# Engineering a minibinder against a DUF305 protein

The target is a DUF305 domain-containing protein from Streptosporangiaceae.

Target sequence: MRAGAFLARPATAAVVLAASLTMGCAATAPVPRPSAAPGGQATAPSPAALTAAGDFGPTDVAWVELMIPMDELALRMLALVPDKSPDPDMKRLAARISTAHRTELVKLRQLLLRSGVPETNPHQGHNMPGMVTPEELGAIGRTSGAAFDRLVTEHLREHLMQSVVVAQGEQRSGTSEDTRTLAAAMEKTRSSQLADLDRLAG

Starting binder: MRVSPERLRRFLERNPKRNLRFALDFVREARARGDAAAVEAGYKLLDLLAPAFAYASPEERRQLEEAFRGRR

Backbone model:
Amino acid sequence: MRAGAFLARPATAAVVLAASLTMGCAATAPVPRPSAAPGGQATAPSPAALTAAGDFGPTDVAWVELMIPMDELALRMLALVPDKSPDPDMKRLAARISTAHRTELVKLRQLLLRSGVPETNPHQGHNMPGMVTPEELGAIGRTSGAAFDRLVTEHLREHLMQSVVVAQGEQRSGTSEDTRTLAAAMEKTRSSQLADLDRLAG
Amino acid sequence: MRVSPERLRRFLERNPKRNLRFALDFVREARARGDAAAVEAGYKLLDLLAPAFAYASPEERRQLEEAFRGRR
């Protein structure tokens, strides 16, 4: 692929993370009783955390850093639905998607923490398909009734579709098995959510 | 069940300029800040979005190539 070859793919973004996690090799269970002084090094990071960090690459970082703001902005839009939508089915769907997105955010943040990469929002102010910008949130918030539902449907469909695109990219190019597994699960979830949205909105 | 390849194609065909502009602006902004880690993350966004660039115009593809070679 020309764009892929043109990228000159150094794994540079991942370099920040892998070295910082080698210290976790000394795993000892914590003392069961807090009244006893803990002896020695009882708090090494778990083996799962070390494994994720050890194979966490630059594509995994890019995907996690992209998905966090995408999900958060979608959640802000979905939070408008209970008070503004006239359609009980839209309210129920928005609640289910919101719950799934909050679960994803916990997992995404756990991956980022294990990687050692500081959480920043490198996409603040960006306008990619699938991000609901503050300007778009304002415009949606000024609508009501059926117009509100149509606008939310349009933005939500775009968000879900772009999520599938980038989740497939992570599965194709990521190196962290835990991260690729989350991306695969997310693609499946988004596909189900898209089907539900299509049945509701036509 | 996965979104069909045809549905993804139609979606990407509608958004080639937005996807390309997003990636280029991200890299350009990161370079302007001197944020080397963000520049590297920007290159990986291109990997994530690679299918979208199949629908880029020849001019857009040249812009993409120049952005990655234009360190000079």

All structures and binding effects described here come from computation, not measurement.

## The first helix and the region around target Met161

Variant 1 combines F11E, N15Y, F22L and F26Y, and is predicted to be strongly affinity-reducing. In the starting binder, Phe11 lies against target Glu158, Met161, Gln162 and Val165, Asn15 meets target Pro129, and Phe22 and Phe26 both cover target His123 and His126. The variant cannot be placed reliably on the target. Putting a carboxylate beside target Glu158 is a plausible cause, though any of the mutations could contribute.

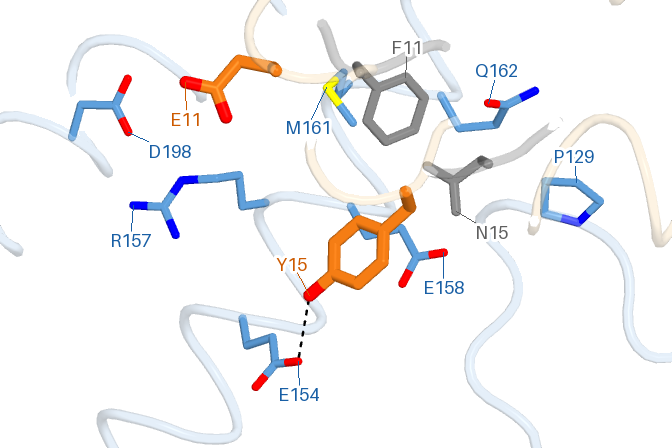
F11E and N15Y are shown with target Pro129, Glu158, Met161 and Gln162, with old side chains gray, new ones orange and target residues blue. Each close-up shows one of several predicted models, with close polar atoms joined by dashes; only those that persist from model to model count as bonds in the text.

Variant 2, R7E, has an estimated affinity lower than that of the starting design. Binder Arg7 rests on target Met161 and forms a salt bridge with target Asp198, despite the nearby positive charge of target Arg157. Glutamate loses both interactions and sets a negative charge beside Asp198, probably turning attraction into repulsion.

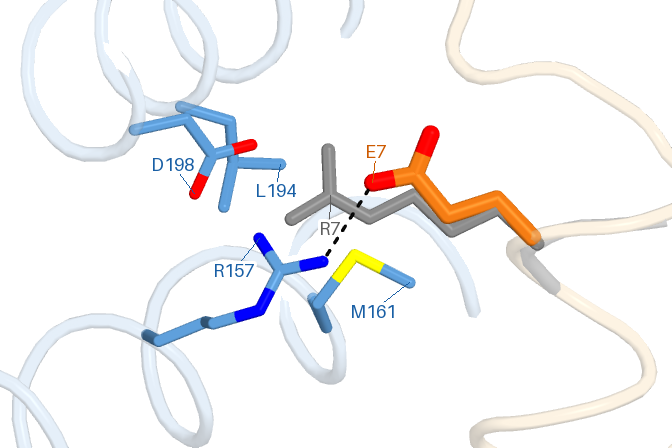
R7E is shown with target Arg157, Met161, Leu194 and Asp198.

Variant 3 makes F11Y, K44H and Y55F, which together seem to help predicted binding. Binder Tyr11 keeps the contacts of phenylalanine and adds a hydrogen bond to target Gln162. On the second helix, His44 stays against target Pro58 and Thr59 and gains a hydrogen bond to the latter. Position 55 makes no lasting contact with either side chain, and binder Asn15 leaves target Pro129. The added hydrogen bonds may explain the gain, but the mutations are not separated here. All three are carried forward.

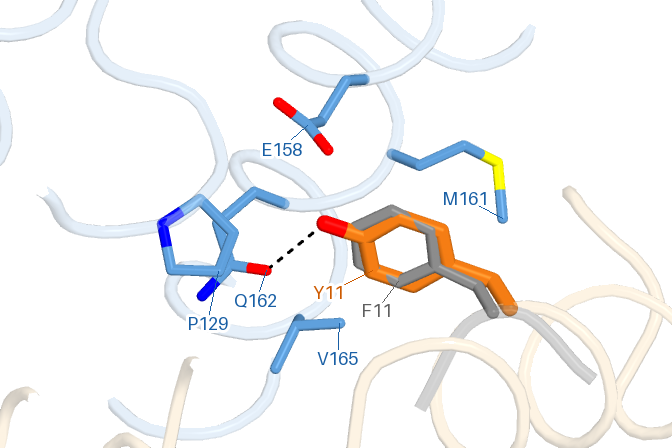
F11Y is shown with target Glu158, Met161, Gln162 and Val165.

Variant 4 introduces M1S, R7H, R18I and H44L, which in this model leave the binder far worse at binding. Binder His7 loses the salt bridge to target Asp198. Ile18 touches target Met161, whereas Arg18 pairs with target Glu158, hydrogen-bonds to Asn127 and leans on Pro129. Binder Leu44 gives up the bond to target Thr59, position 1 remains marginal, and the binder shifts. Leaving the target's acidic residues without their arginine partners is a likely cost.

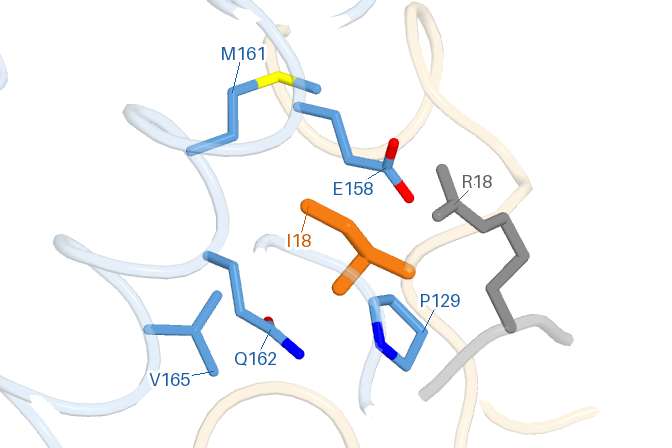
R18I is shown near target Pro129, Glu158 and Met161, with the old binder laid onto the new pose.

## Packing along the first and second helices

Variant 5, with L8D, E29D, A41L and H44N, is computed to be strongly affinity-reducing. Binder Leu8 fits against target Val164 and Val165, while Asp8 only grazes Val164. The shorter Asp29 loses the hydrogen bond to target His126, and Asn44 loses that to target Thr59. Leu41 gains contact with target Ala62 and Pro122 as the binder shifts, but this apparently cannot offset the losses along the first helix.

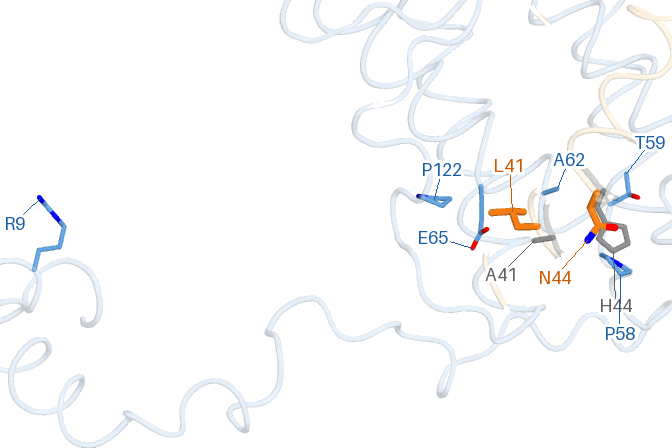
H44N and A41L are shown with target Pro58, Thr59, Ala62 and Pro122.

Variant 6 carries V3I, Y11E and E29Q, and its affinity is estimated to be far below that of the best design so far. Binder Ile3 reaches target Leu194 but loses the backbone hydrogen bond to Ser191, and Gln29 lets go of target His126. Of the tyrosine's partners, Glu11 retains only target Met161, and the binder moves. As in variant 1, an acid at position 11 accompanies a large loss, suggesting that the ring matters.

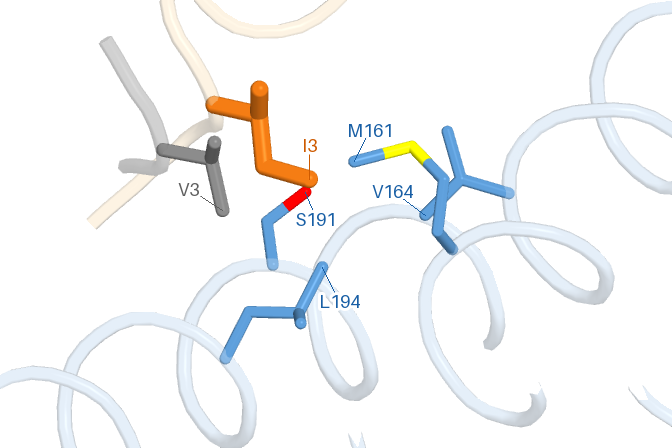
V3I is shown with target Met161, Val164, Ser191 and Leu194.

Variant 7 is the single change A23L, which seems to help in the prediction. Neither alanine nor leucine at this first-helix position steadily touches the target. The binder settles differently, however, bringing its Leu46 onto target Leu7 and its Arg61 and Leu64 onto target Phe6. The larger side chain may act indirectly, by altering how the binder's helices fit together. A23L is kept.

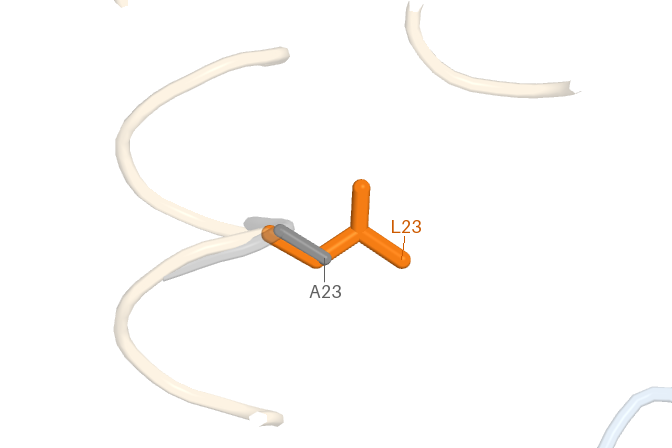
A23L is shown with the old binder laid onto the new pose and no target residue close enough to draw.

## The third helix and the edges of the interface

Variant 8, R61K, appears in this model to leave binding no better or worse. Binder Arg61, on the third helix, lies against target Phe6, whereas lysine keeps the charge but makes no steady contact. That contact therefore seems dispensable. Variant 7 remains the best design so far.

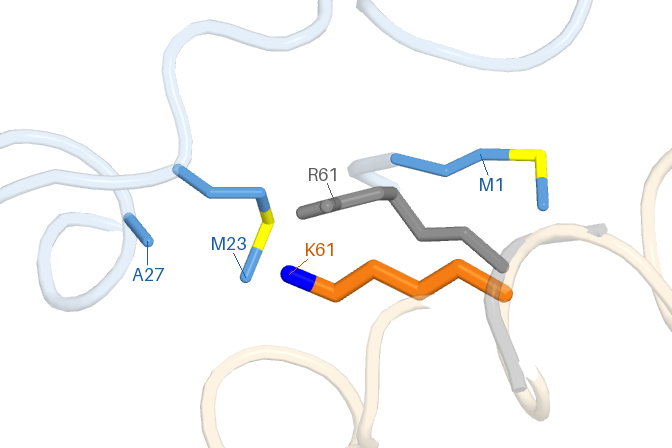
R61K is shown with target Met1, Met23 and Ala27, with the old binder laid onto the new pose.

Variant 9 combines L8K, P16A, R61K and E66D, and is predicted to be affinity-enhancing. Binder Leu8 contacts target Met161 and Val164; Lys8 instead lies along target Val165 and Gln168 and hydrogen-bonds to the glutamine, despite the like charge of target Arg172 nearby. Unlike the aspartate of variant 5, lysine offers a long nonpolar stem ending in a hydrogen-bond donor.

Binder positions 16 and 66 stay off the interface, and Lys61 here touches target Phe6. Elsewhere, binder Asn15 regains target Pro129, while hydrogen bonds to target Ser191 and Asn127 disappear. L8K is a plausible source of the gain, although replacing Pro16 could also steady the first helix. All four mutations are carried forward.

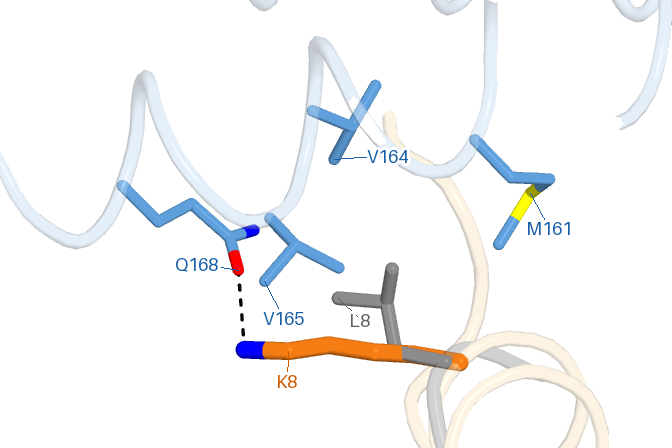
L8K is shown with target Met161, Val164, Val165 and Gln168.

## The second helix and the adjoining face of the first

Variant 10, H44Y, has an estimated affinity close to that of the best design so far. Tyrosine still rests on target Pro58 and Thr59 but lacks histidine's hydrogen bond to Thr59, which suggests that this bond adds little. His44 is retained.

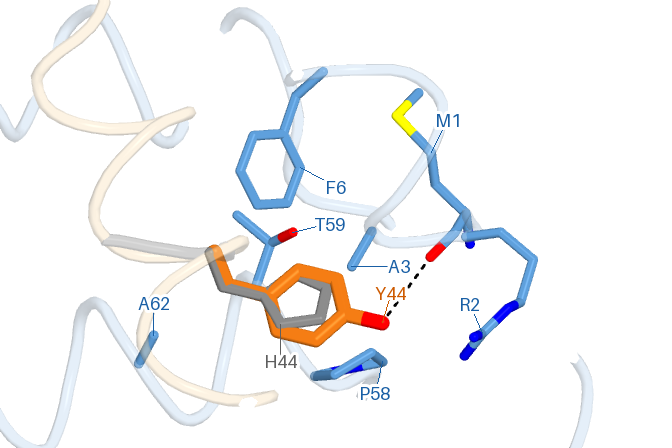
H44Y is shown near target Pro58, Thr59 and Ala62, with the old binder laid onto the new pose.

Variant 11 makes M1E, R7I and L48N, which seem to hurt modelled binding. Binder Leu48 nestles among target Thr59, Ala62, Trp63, Gly169 and Glu170. The polar Asn48 keeps only Trp63, hydrogen-bonding to its backbone. Binder Ile7 forfeits the salt bridge to target Asp198, while position 1 stays peripheral. Both the lost packing and the lost charge pair could contribute.

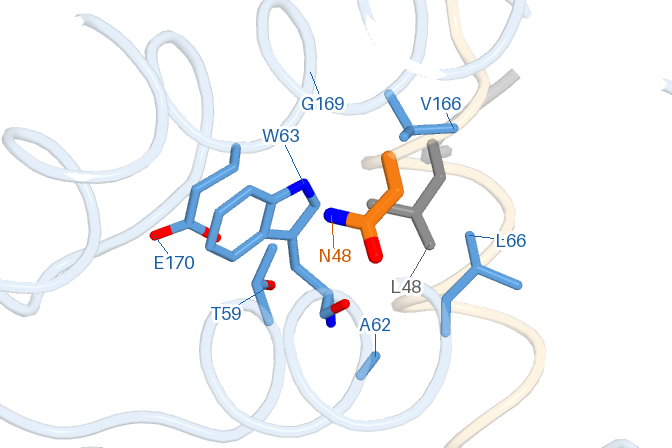
L48N is shown with target Thr59, Ala62, Trp63, Gly169 and Glu170.

Variant 12 introduces Y11S, R18F, Y43W and L45N, which in this model leave the binder far worse at binding. No reliable complex emerges, so only the old contacts offer clues. The mutations remove the ring at position 11, the salt bridge to target Glu158 and the leucine against target His123. They also replace binder Tyr43, which bonds to the backbone of target Ala8 and lies on Arg9 and Pro10. The loss cannot be assigned to any one of them.

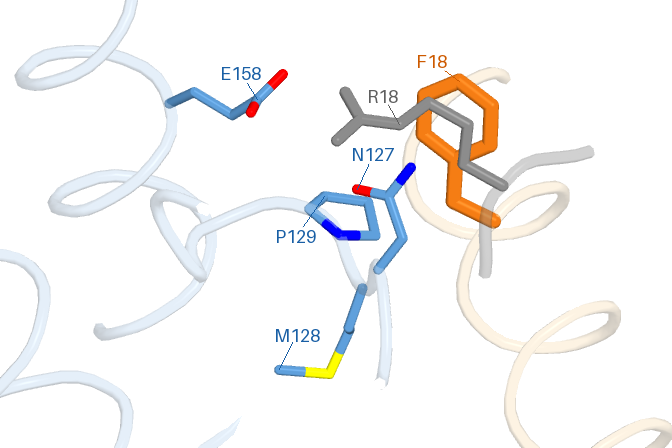
R18F is shown with target Asn127, Met128, Pro129 and Glu158, with the variant laid onto the earlier design's pose.

Variant 13, H44N, is computed to be affinity-neutral and is not kept. The binder shifts, yet asparagine maintains contact with target Pro58 and Thr59, without the hydrogen bond. This agrees with variant 10 and hints that the other mutations in variant 5 account for its decline.

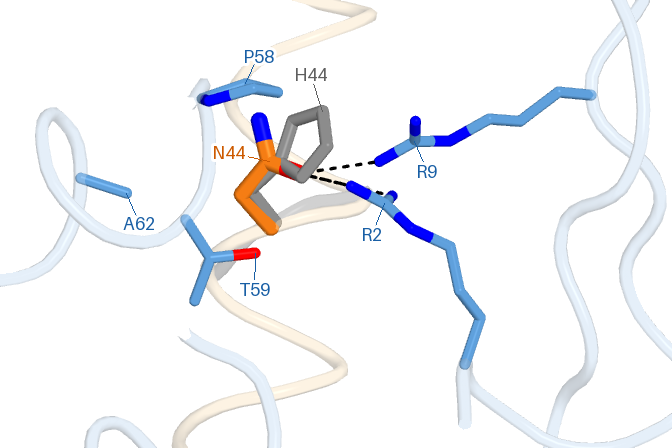
H44N is shown with target Pro58, Thr59 and Ala62.

Variant 14 carries M1I, R2H, Y11A and F22M, and its affinity is estimated to be far lower than that of the best design so far. Binder His2 loses arginine's salt bridge to target Glu187, and Ala11 reaches only target Met161. Met22 keeps target Met128 but trades His123 and His126 for Pro129. Position 1 remains marginal, and binder Val3 loses its packing as the pose changes. Smaller side chains probably cannot cover the surfaces that the aromatic rings do.

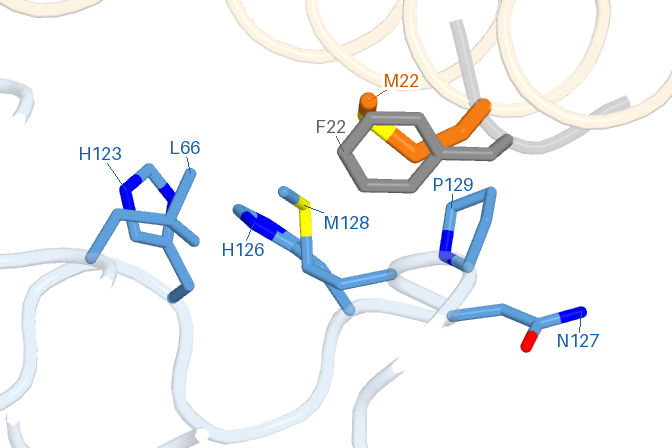
F22M is shown with target His123, His126, Met128 and Pro129.

Variant 15 is the single change L45A, which seems to hurt predicted affinity. Binder Leu45 presses against target His123, whereas with alanine the binder adopts a different pose in which position 45 merely brushes target Val16. Leucine's bulk may help hold the second helix in place.

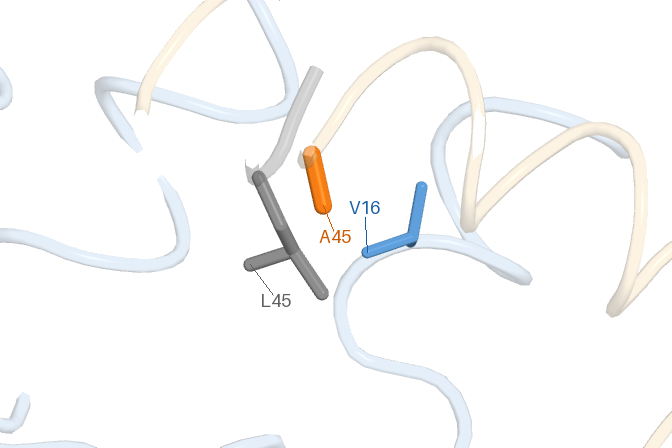
L45A is shown with target Val16, with the old binder laid onto the new pose.

## The whole interface

The best design overall is variant 9, which is predicted to bind far better than the start. It carries L8K, F11Y, P16A, A23L, K44H, Y55F, R61K and E66D.

Final binder: MRVSPERKRRYLERNAKRNLRFLLDFVREARARGDAAAVEAGYHLLDLLAPAFAFASPEEKRQLEDAFRGRR

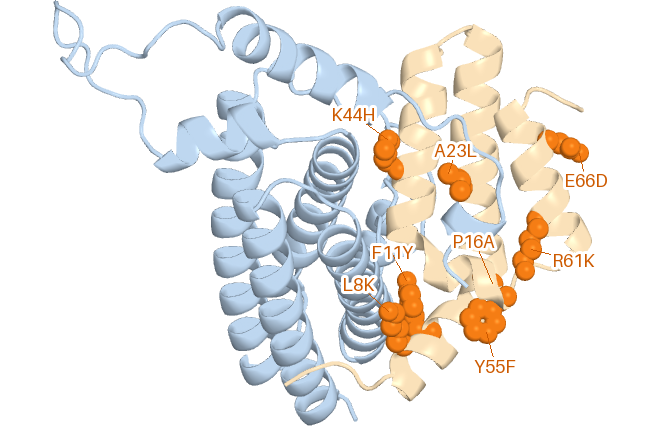
The final complex is shown with the target pale blue, the binder pale orange and side chains that differ from the start as orange spheres.

The predictions favor aromatic rings on the binder's first helix: tyrosine at position 11 against target Met161, Gln162 and Val165, and phenylalanines at 22 and 26 against target His123 and His126. They favor arginines at 2, 7 and 18, opposite target Glu187, Asp198 and Glu158, and leucines at 45 and 48, against target His123 and the patch around Trp63. Of these, only positions 7 and 45 are tested alone; the rest are inferred from combined mutations.

Leucine is also favored over alanine at position 23, although it makes no steady target contact, and position 8 seems to suit a side chain with nonpolar length, such as lysine or leucine. Position 44 accepts histidine, tyrosine or asparagine, and position 61 arginine or lysine. The predictions argue against acids at 7, 8 or 11, against removing the arginines that face target acids, and against replacing the interface rings or the leucines at 45 and 48 with smaller or polar side chains.